An exposed β-strand poses a particular chemical problem: its backbone offers hydrogen bonds, but water satisfies those too, so a binder must also suit the side chains around it. On this target, dTDP-4-dehydrorhamnose 3,5-epimerase, the N-terminal strand mixes greasy isoleucines with polar and charged residues, and has a helix on one side and a loop on the other. Every structure and every effect on binding described here comes from a model's predictions, with nothing measured.

Target sequence: MRIQIEENIGKIEGLTLIIPEIIRDNKGTFMETFNGQALNSVGLSSKFVQDNQVFNIGSVLRGLHVNINNPQAKLIRVLNGSIFDVVVDLRKSSSTYTKWYGVELNSENRKQLYIPEGFAHGYYVQSNTAEVLFKVTTHWVPNDEIGIAWDSKELGIQWPLKDRTKPIMNEKDANNKSFVDIFGKR

Starting binder sequence: QPEIQVVKIEDKDPRGVVLRTRYVVIIGDDPESDRALAAAAREAKTVAEGLRIFQAFTDEYSRRRAARQ

A model of the two together, with the target as the first chain:
């Protein structure tokens, strides 16, 4: 397998972009979407223990979510469609604490986002539908996940919202407390 | 035993400040092609050049794989 890995994207330490080689032949395409040795060769953990797959219909917005008691790294890829994937650095000792970064992940660009522990994560669906796969380094644990308001003013996230549509959210994500209400001022 | 080759490519500004860092990671079964890719990628001056090199080697590998079918 051959992959490209871009480290420290957005000038945020550990935030990593992964772009697998795609092989095209007379039968279609082949892509090795996960290789633990490749991740380890550049200092990334490959110890993912659970995969989650989400099918989204419409302009869905999910997040922001962070795991507190069982810190979690994530590897995000899009099987079909397009999302604007957002992270916020919540590592208090980081030089980029509270900085956000957004990137388009879609089936055409084949980009995957490796999100270290200590980040909040969310995404906004830009296509009619999107199918998203998450690899995570810790199992789901009840009450471990904290929700943070997607539109927290202090974070200043520039979501590419469609002008005439409100994002579709579940009740929990629509009613999360702001960043300041949860974590205080920077 | 497959060889793991990691090639680091950096975009720098005129002052030498690193703007982008990309790795080309090769865990391959085609030693001649894999070493040629790694050697070519080591000569890349920019991430954009590295991408072009990577794509050229991917296209060649795809052609050889199609010919074996």
């Amino acid at each position: 397998m051959r992959i490209q890995i871009e480290e420290n994207i957005g000038k945020i330490e550990g935030l990593t972009l992964i772009i697998p080689e795609i092989i095209r032949d007379n039968k279609g395409t082949f892509m090795e979407t996960f290789n633990g040795q490749a991740l380890n060769s550049v200092g990334l953990s490959s110890k993912f223990v659970q995969d989650n797959q989400v099918f989204n219909i419409g302009s869905v917005l999910r997040g922001l979510h962070v795991n507190i008691n069982n810190p979690q790294a994530k590897l995000i890829r899009v099987l079909n469609g397009s999302i604007f994937d957002v992270v916020v650095d919540l590592r208090k000792s980081s030089s980029t604490y509270t900085k956000w970064y957004g990137v388009e992940l879609n089936s055409e660009n084949r980009k995957q986002l490796y999100i270290p522990e200590g980040f909040a994560h969310g995404y906004y669906v830009q296509s009619n539908t999107a199918e998203v796969l998450f690899k995570v380094t810790t199992h789901w644990v009840p009450n471990d996940e904290i929700g943070i308001a997607w539109d927290s003013k202090e974070l200043g996230i520039q979501w590419p919202l469609k002008d005439r549509t409100k994002p579709i959210m579940n009740e929990k994500d629509a009613n999360n407390k702001s960043f300041v209400d949860i974590f205080g001022k920077r | 035993q497959p060889e793991i080759q990691v090639v680091k490519i950096e975009d720098k500004d005129p002052r030498g400040v690193v703007l982008r860092t990309r790795y080309v990671v090769i865990i391959g079964d085609d030693p001649e092609s894999d070493r040629a890719l790694a050697a070519a990628a080591r000569e890349a001056k920019t991430v954009a050049e590295g991408l072009r090199i990577f794509q050229a080697f991917t296209d060649e590998y795809s052609r050889r794989r199609a010919a074996r079918q």

The 69-residue binder pairs its second strand with the target's, through backbone hydrogen bonds to target Met1, Ile3, Ile5 and Glu7. Its first helix meets target Arg2, and its second runs along target Glu21 to Asp25. Each variant is compared with the parent, the best design so far. Edits always name binder residues.

The first variant combines Ile4Lys and Arg22Leu. Ile4 rests against target Gln37, while Arg22 hydrogen-bonds to target Gln4 and forms a salt bridge with Glu6. The result is a large predicted gain, and this becomes the parent. Lys4 only grazes target Ser41, and Leu22 lies across Gln4 and Glu6. Polar side chains have nonpolar stems, which leucine may cover well, though either edit could be responsible.

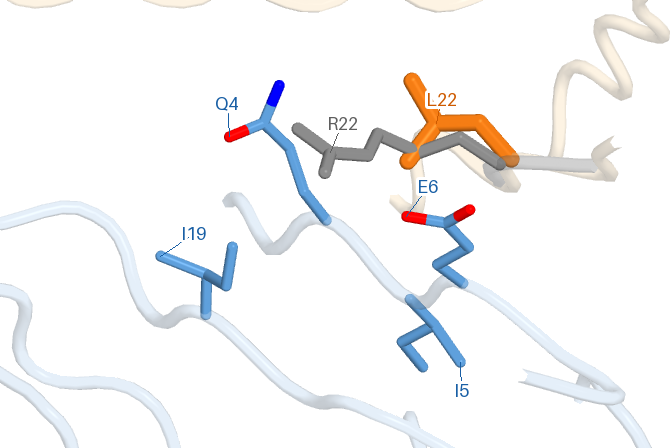
Arg22Leu beside target Gln4 and Glu6, with the old side chain gray, the new one orange and target residues blue. Throughout, dashed lines are the polar contacts of just the one model drawn; the discussion ignores those that don't recur across predictions.

Val6Leu, Ile26Lys and Gln69Phe come next. Val6 brushes target Ser41 and Val42, Ile26 contacts Arg2, and Gln69 hydrogen-bonds to Asp25. The variant ranks far lower, and the model cannot place it reliably. Lysine may be repelled by Arg2, and phenylalanine cannot replace glutamine's hydrogen bond.

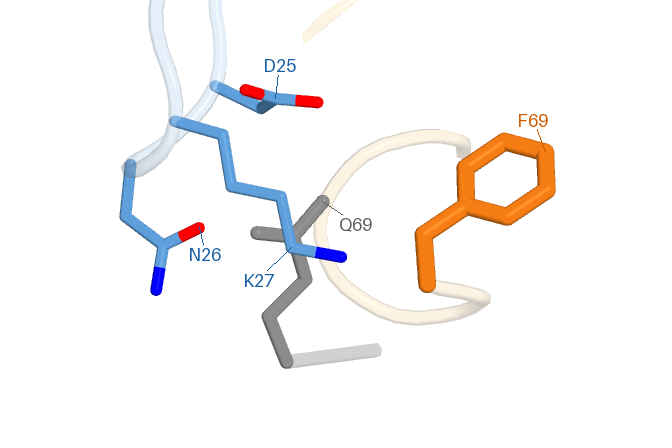
Gln69Phe, overlaid on the parent's pose, near target Asp25, Asn26 and Lys27.

Val25Leu and Thr58Phe alter a valine that meets target Ile3 and Ala38 and a threonine that hydrogen-bonds to Glu21. A large predicted loss follows, with no dependable binding mode. Both replacements are bulkier, so crowding is plausible, and phenylalanine lacks the hydroxyl.

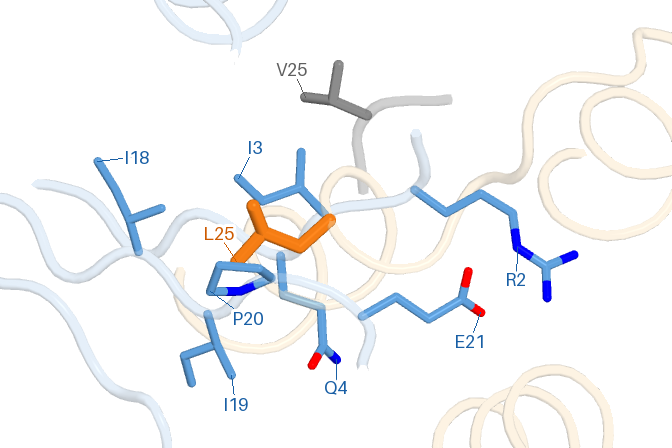
Val25Leu, overlaid on the parent's pose, with target Arg2, Ile3 and Gln4.

Ile27Ser, Phe54Gln and Tyr61Ile are made together. Ile27 leans on target Gln37 and Ala38, Phe54 spans Arg2, Ile3, Gln4 and Glu21, and Tyr61 touches Ile23. This variant comes out far behind in the prediction, its position uncertain. Removing so much nonpolar surface probably leaves too little to bury.

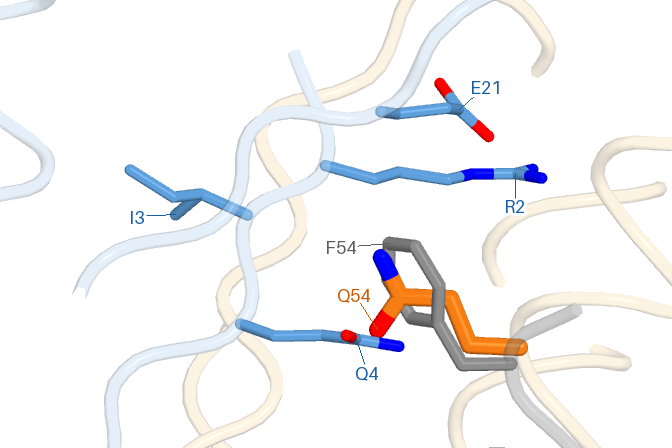
Phe54Gln among target Arg2, Ile3, Gln4 and Glu21.

Val25Ala and Tyr61Asn shorten the residues covering target Ile3 and Ala38, and Ile23, respectively. The pair ranks far lower, without a trustworthy complex. Both edits may leave gaps. Neither a larger nor a smaller residue at 25 has helped, although each came with another edit.

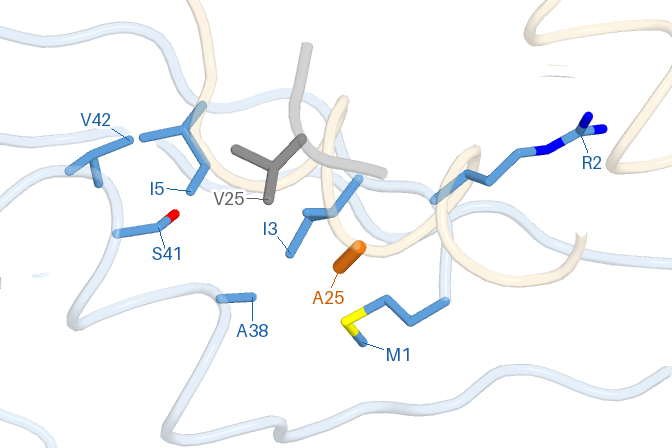
Val25Ala, overlaid on the parent's pose, near target Ile3, Ile5 and Ala38.

Arg20Gln changes a salt-bridge partner of target Glu6, and Phe57Val a residue with a backbone hydrogen bond to target Arg2. The predicted loss is large and the docking unresolved. Neutral glutamine cannot balance Glu6's charge, and valine suits helices poorly, so either might contribute.

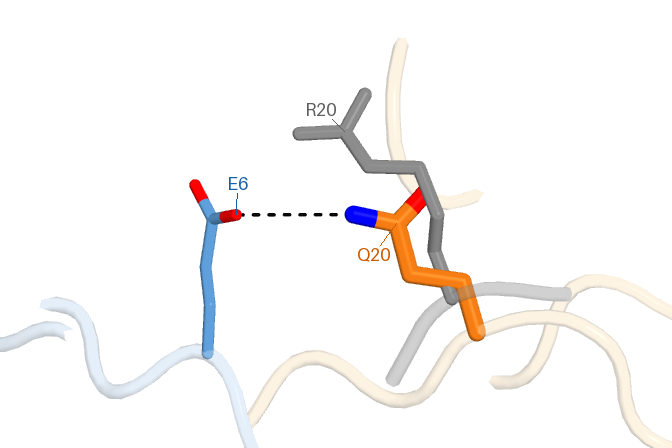
Arg20Gln beside target Glu6.

Ser62Tyr, made alone, replaces a hydrogen-bond partner of the target's Arg24 backbone. It falls far behind in the prediction. Tyr62 contacts target Ile23 instead, while binder Tyr61 loses Ile23, Thr58 loses its bond to Glu21, and Leu22 leaves Gln4. The ring seems too large for the helix to sit closely against this loop.

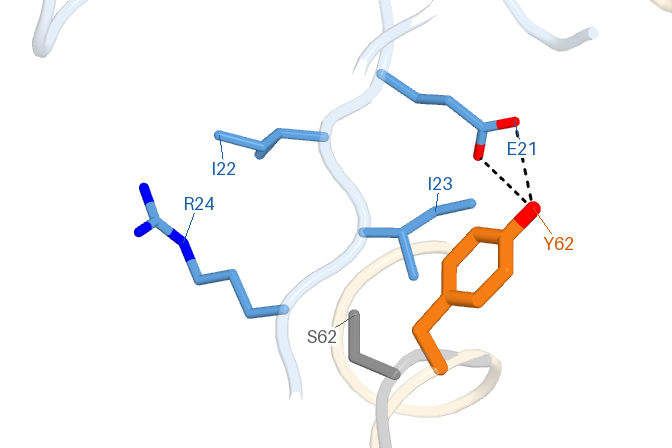
Ser62Tyr beside target Glu21 to Arg24.

Leu37Tyr enlarges a residue lying against target Arg2. It ranks lower. Tyr37 still meets Arg2, and binder Gly50 gains a backbone hydrogen bond to target Gln4, but the bonds from binder Tyr23 to Glu7 and Gln69 to Asp25 disappear. The extra bulk may shift the whole binder.

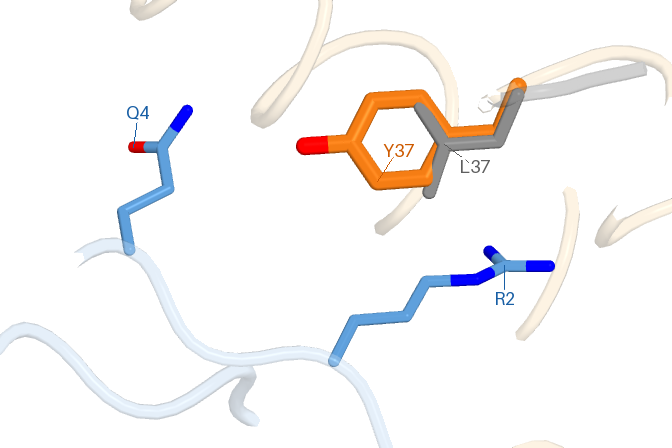
Leu37Tyr near target Arg2 and Gln4.

Val6Tyr, Leu51Thr and Thr58Trp change a light contact with target Ser41 and Val42, another with Gln4, and the hydrogen bond to Glu21. The prediction shows a large loss and settles on no reliable arrangement. Tryptophan at 58 could crowd the loop, as phenylalanine might have, but neither is tested alone.

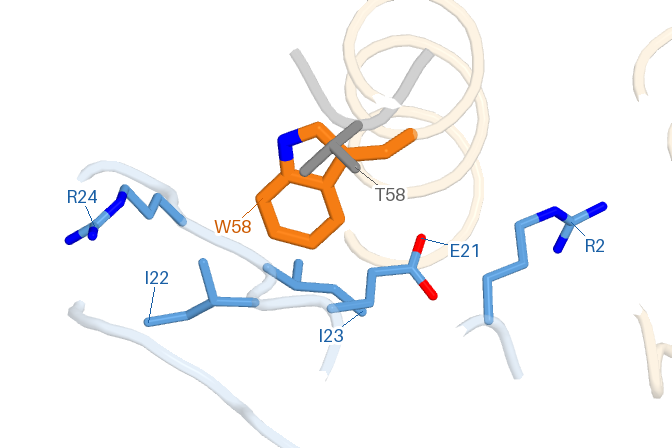
Thr58Trp near target Arg2 and Glu21 to Arg24.

Leu22Phe and Phe54Met edit the residues covering target Gln4 and Glu6, and Arg2, Ile3, Gln4 and Glu21, respectively. The variant ranks far below the parent. Phe22 keeps leucine's partners, whereas Met54 loses Ile3 and Glu21. Despite added contacts with target Ile5 and Ser41 elsewhere, a flexible chain may be a poor substitute for the broad ring at 54.

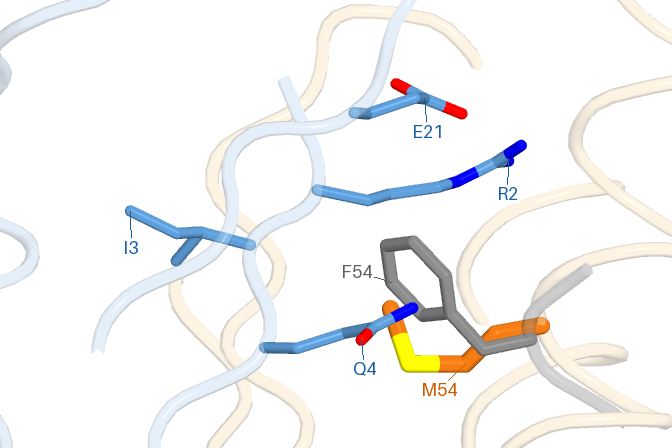
Phe54Met among target Arg2, Ile3, Gln4 and Glu21.

Tyr23Gln, Ile27Val and Arg65Tyr follow. Tyr23 hydrogen-bonds to target Glu7 and touches Val42, Ile27 meets Gln37 and Ala38, and Arg65 forms a salt bridge with Asp25. They come out far behind in the prediction, with the placement in doubt. Less nonpolar cover and a missing charge are both possible causes.

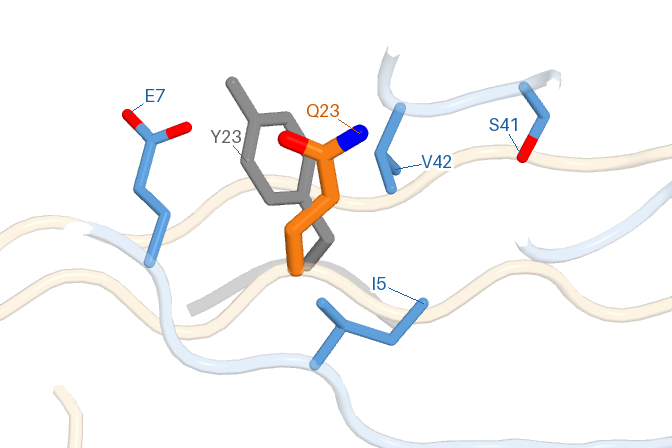
Tyr23Gln, overlaid on the parent's pose, near target Ile5, Glu7 and Val42.

Ile27Val and Asp34Glu are conservative edits, at the contact with target Gln37 and Ala38 and the salt bridge with Arg2. The outcome is a large predicted loss, leaving no credible docked structure. Each changes a side chain by just one carbon, which suggests that reach matters for at least one of them.

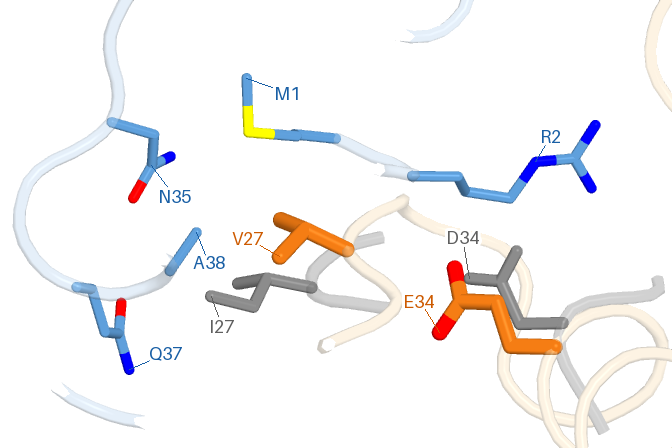
Ile27Val and Asp34Glu, overlaid on the parent's pose, near target Arg2, Gln37 and Ala38.

Val6Gln, Tyr23Gln and Ile26Tyr alter residues touching target Ser41 and Val42, Glu7 and Val42, and Arg2, respectively. This combination ranks far lower and cannot be positioned with confidence. The glutamines may make the surroundings of Val42 too polar, though the edit at 26 clouds that reading.

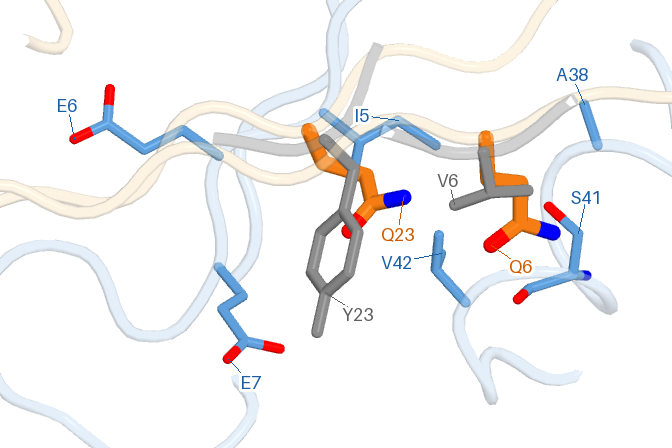
Tyr23Gln and Val6Gln, overlaid on the parent's pose, near target Glu7, Ser41 and Val42.

Leu51Arg replaces a leucine that scarcely reaches target Gln4. It comes out ahead in the prediction and becomes the parent. Arg51 hydrogen-bonds to Gln4 and forms a salt bridge with target Glu6, probably because it has the length and charge that leucine lacks. The interactions given up with Arg22 are now supplied from the helix.

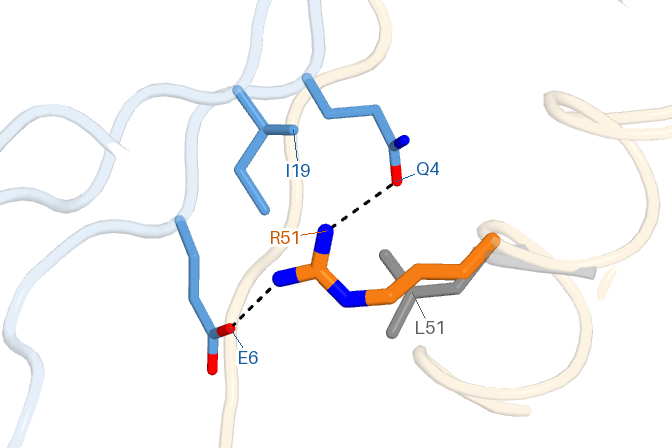
Leu51Arg beside target Gln4, Glu6 and Ile19.

Thr21Ile, Ile27Phe and Phe57Thr change residues touching target Glu7, touching Gln37 and Ala38, and now grazing Arg2, respectively. A large predicted loss results. The new residues keep the same partners, but binder Arg51, Thr58 and Ser62 lose their hydrogen bonds to target Gln4, Glu21 and Arg24. New contacts elsewhere suggest that the second helix has shifted.

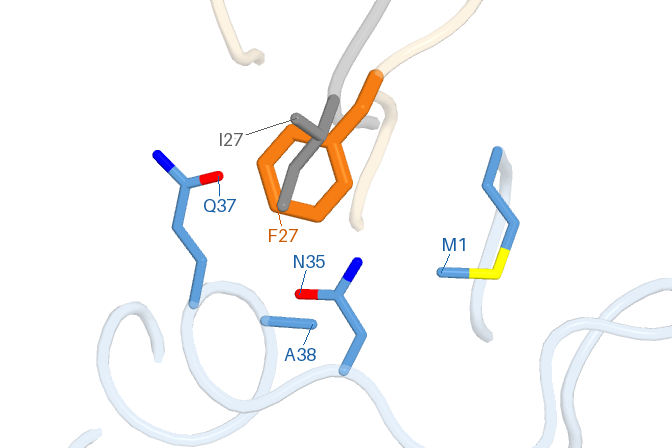
Ile27Phe near target Met1, Gln37 and Ala38.

Gln5Tyr, Glu60Ala and Tyr61Arg involve two residues without lasting target contacts and the tyrosine against target Ile23. The variant ranks higher, and all three edits pass into the parent. Tyr5 and Ala60 stay clear of the target. Arg61 keeps Ile23 and adds a salt bridge with Glu21, which may outweigh both lying against the like-charged target Arg2 and the loss of binder Tyr23's bond to Glu7. Its own share is not isolated.

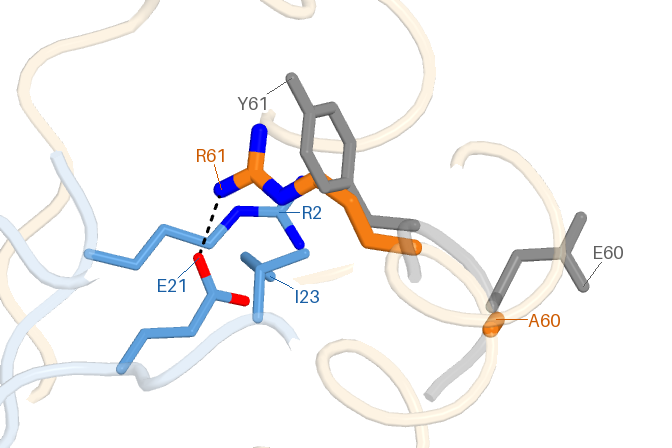
Tyr61Arg and Glu60Ala near target Arg2, Glu21 and Ile23.

Arg20Lys and Tyr23Leu edit a salt bridge with target Glu6 and a contact with Glu7 and Val42. The pair lands far behind in the prediction. Leu23 keeps those partners and adds contact with Ile5's surface, but Lys20 makes no steady contact, binder Leu22 leaves Glu6, and Arg51 loses its bond to Gln4. Positive charge alone may not suffice at 20, where arginine's reach could matter.

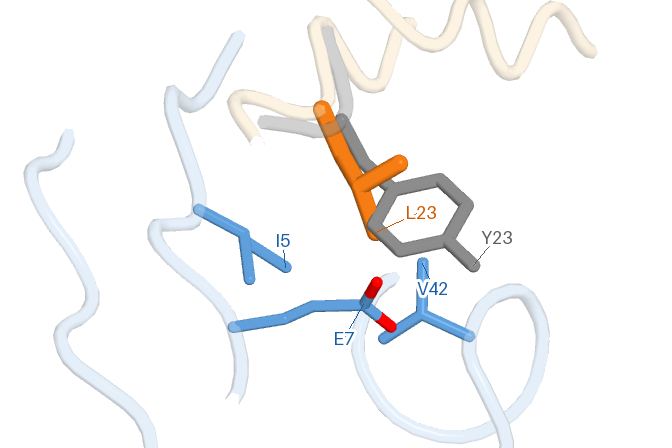
Tyr23Leu beside target Ile5, Glu7 and Val42.

Lys4Glu and Arg51Tyr replace a lysine skimming target Gln37 and Ser41 and the arginine bonded to Gln4 and Glu6. The predicted loss is large. Glu4 hydrogen-bonds to Gln37, and Tyr51 touches Gln4 and hydrogen-bonds to Glu6. However, salt bridges from binder 51 to Glu6 and Arg65 to Asp25 are gone, and new hydrogen bonds apparently do not compensate.

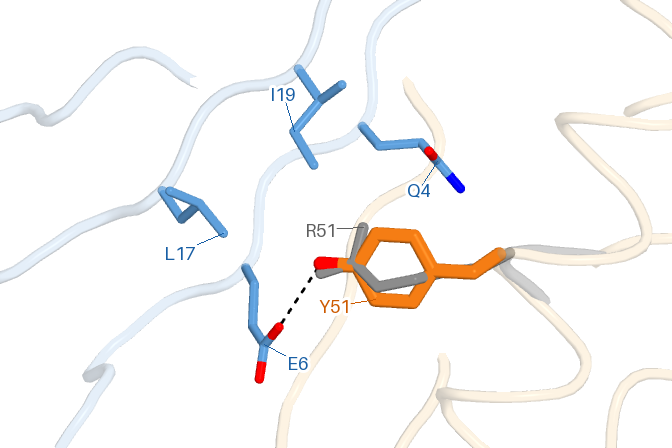
Arg51Tyr near target Gln4, Glu6 and Ile19.

The best design overall carries Ile4Lys, Gln5Tyr, Arg22Leu, Leu51Arg, Glu60Ala and Tyr61Arg. It ranks far above the start, and its interface is predicted with confidence.

Final binder sequence: QPEKYVVKIEDKDPRGVVLRTLYVVIIGDDPESDRALAAAAREAKTVAEGRRIFQAFTDARSRRRAARQ

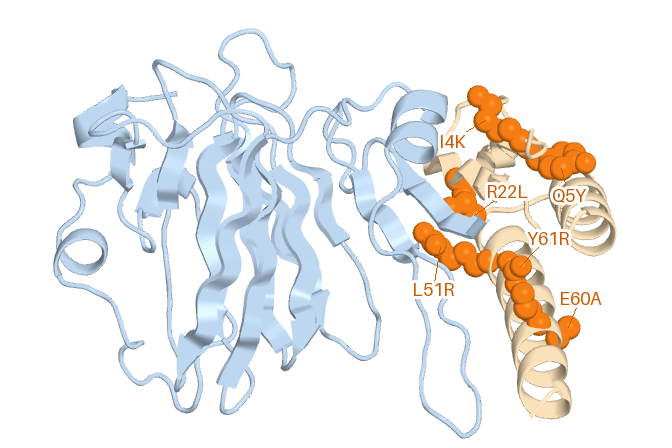
The final complex, with the target pale blue, the binder pale orange and side chains that differ from the start as orange spheres.

The predictions favor a binder that pairs with the target's edge strand through positions 21, 23, 25 and 27, and covers nearby surface with well-fitted side chains: Leu22, Tyr23, Val25, Ile26, Ile27 and the ring of Phe54. Around these, they favor complementary charge: binder Arg20 and Arg51 for target Glu6, Arg61 for Glu21, Arg65 for Asp25, and Asp30 and Asp34 for Arg2. Small hydroxyl-bearing residues at binder 58 and 62 suit target Glu21 and the Arg24 backbone.

The clearest thing to avoid is aromatic bulk at binder 62 or 37, where tyrosine alone gives a predicted loss. Combined edits also argue, less directly, against resizing 25 or 27, enlarging 58, removing the ring at 23 or 54, and giving up the arginines that face target Glu6.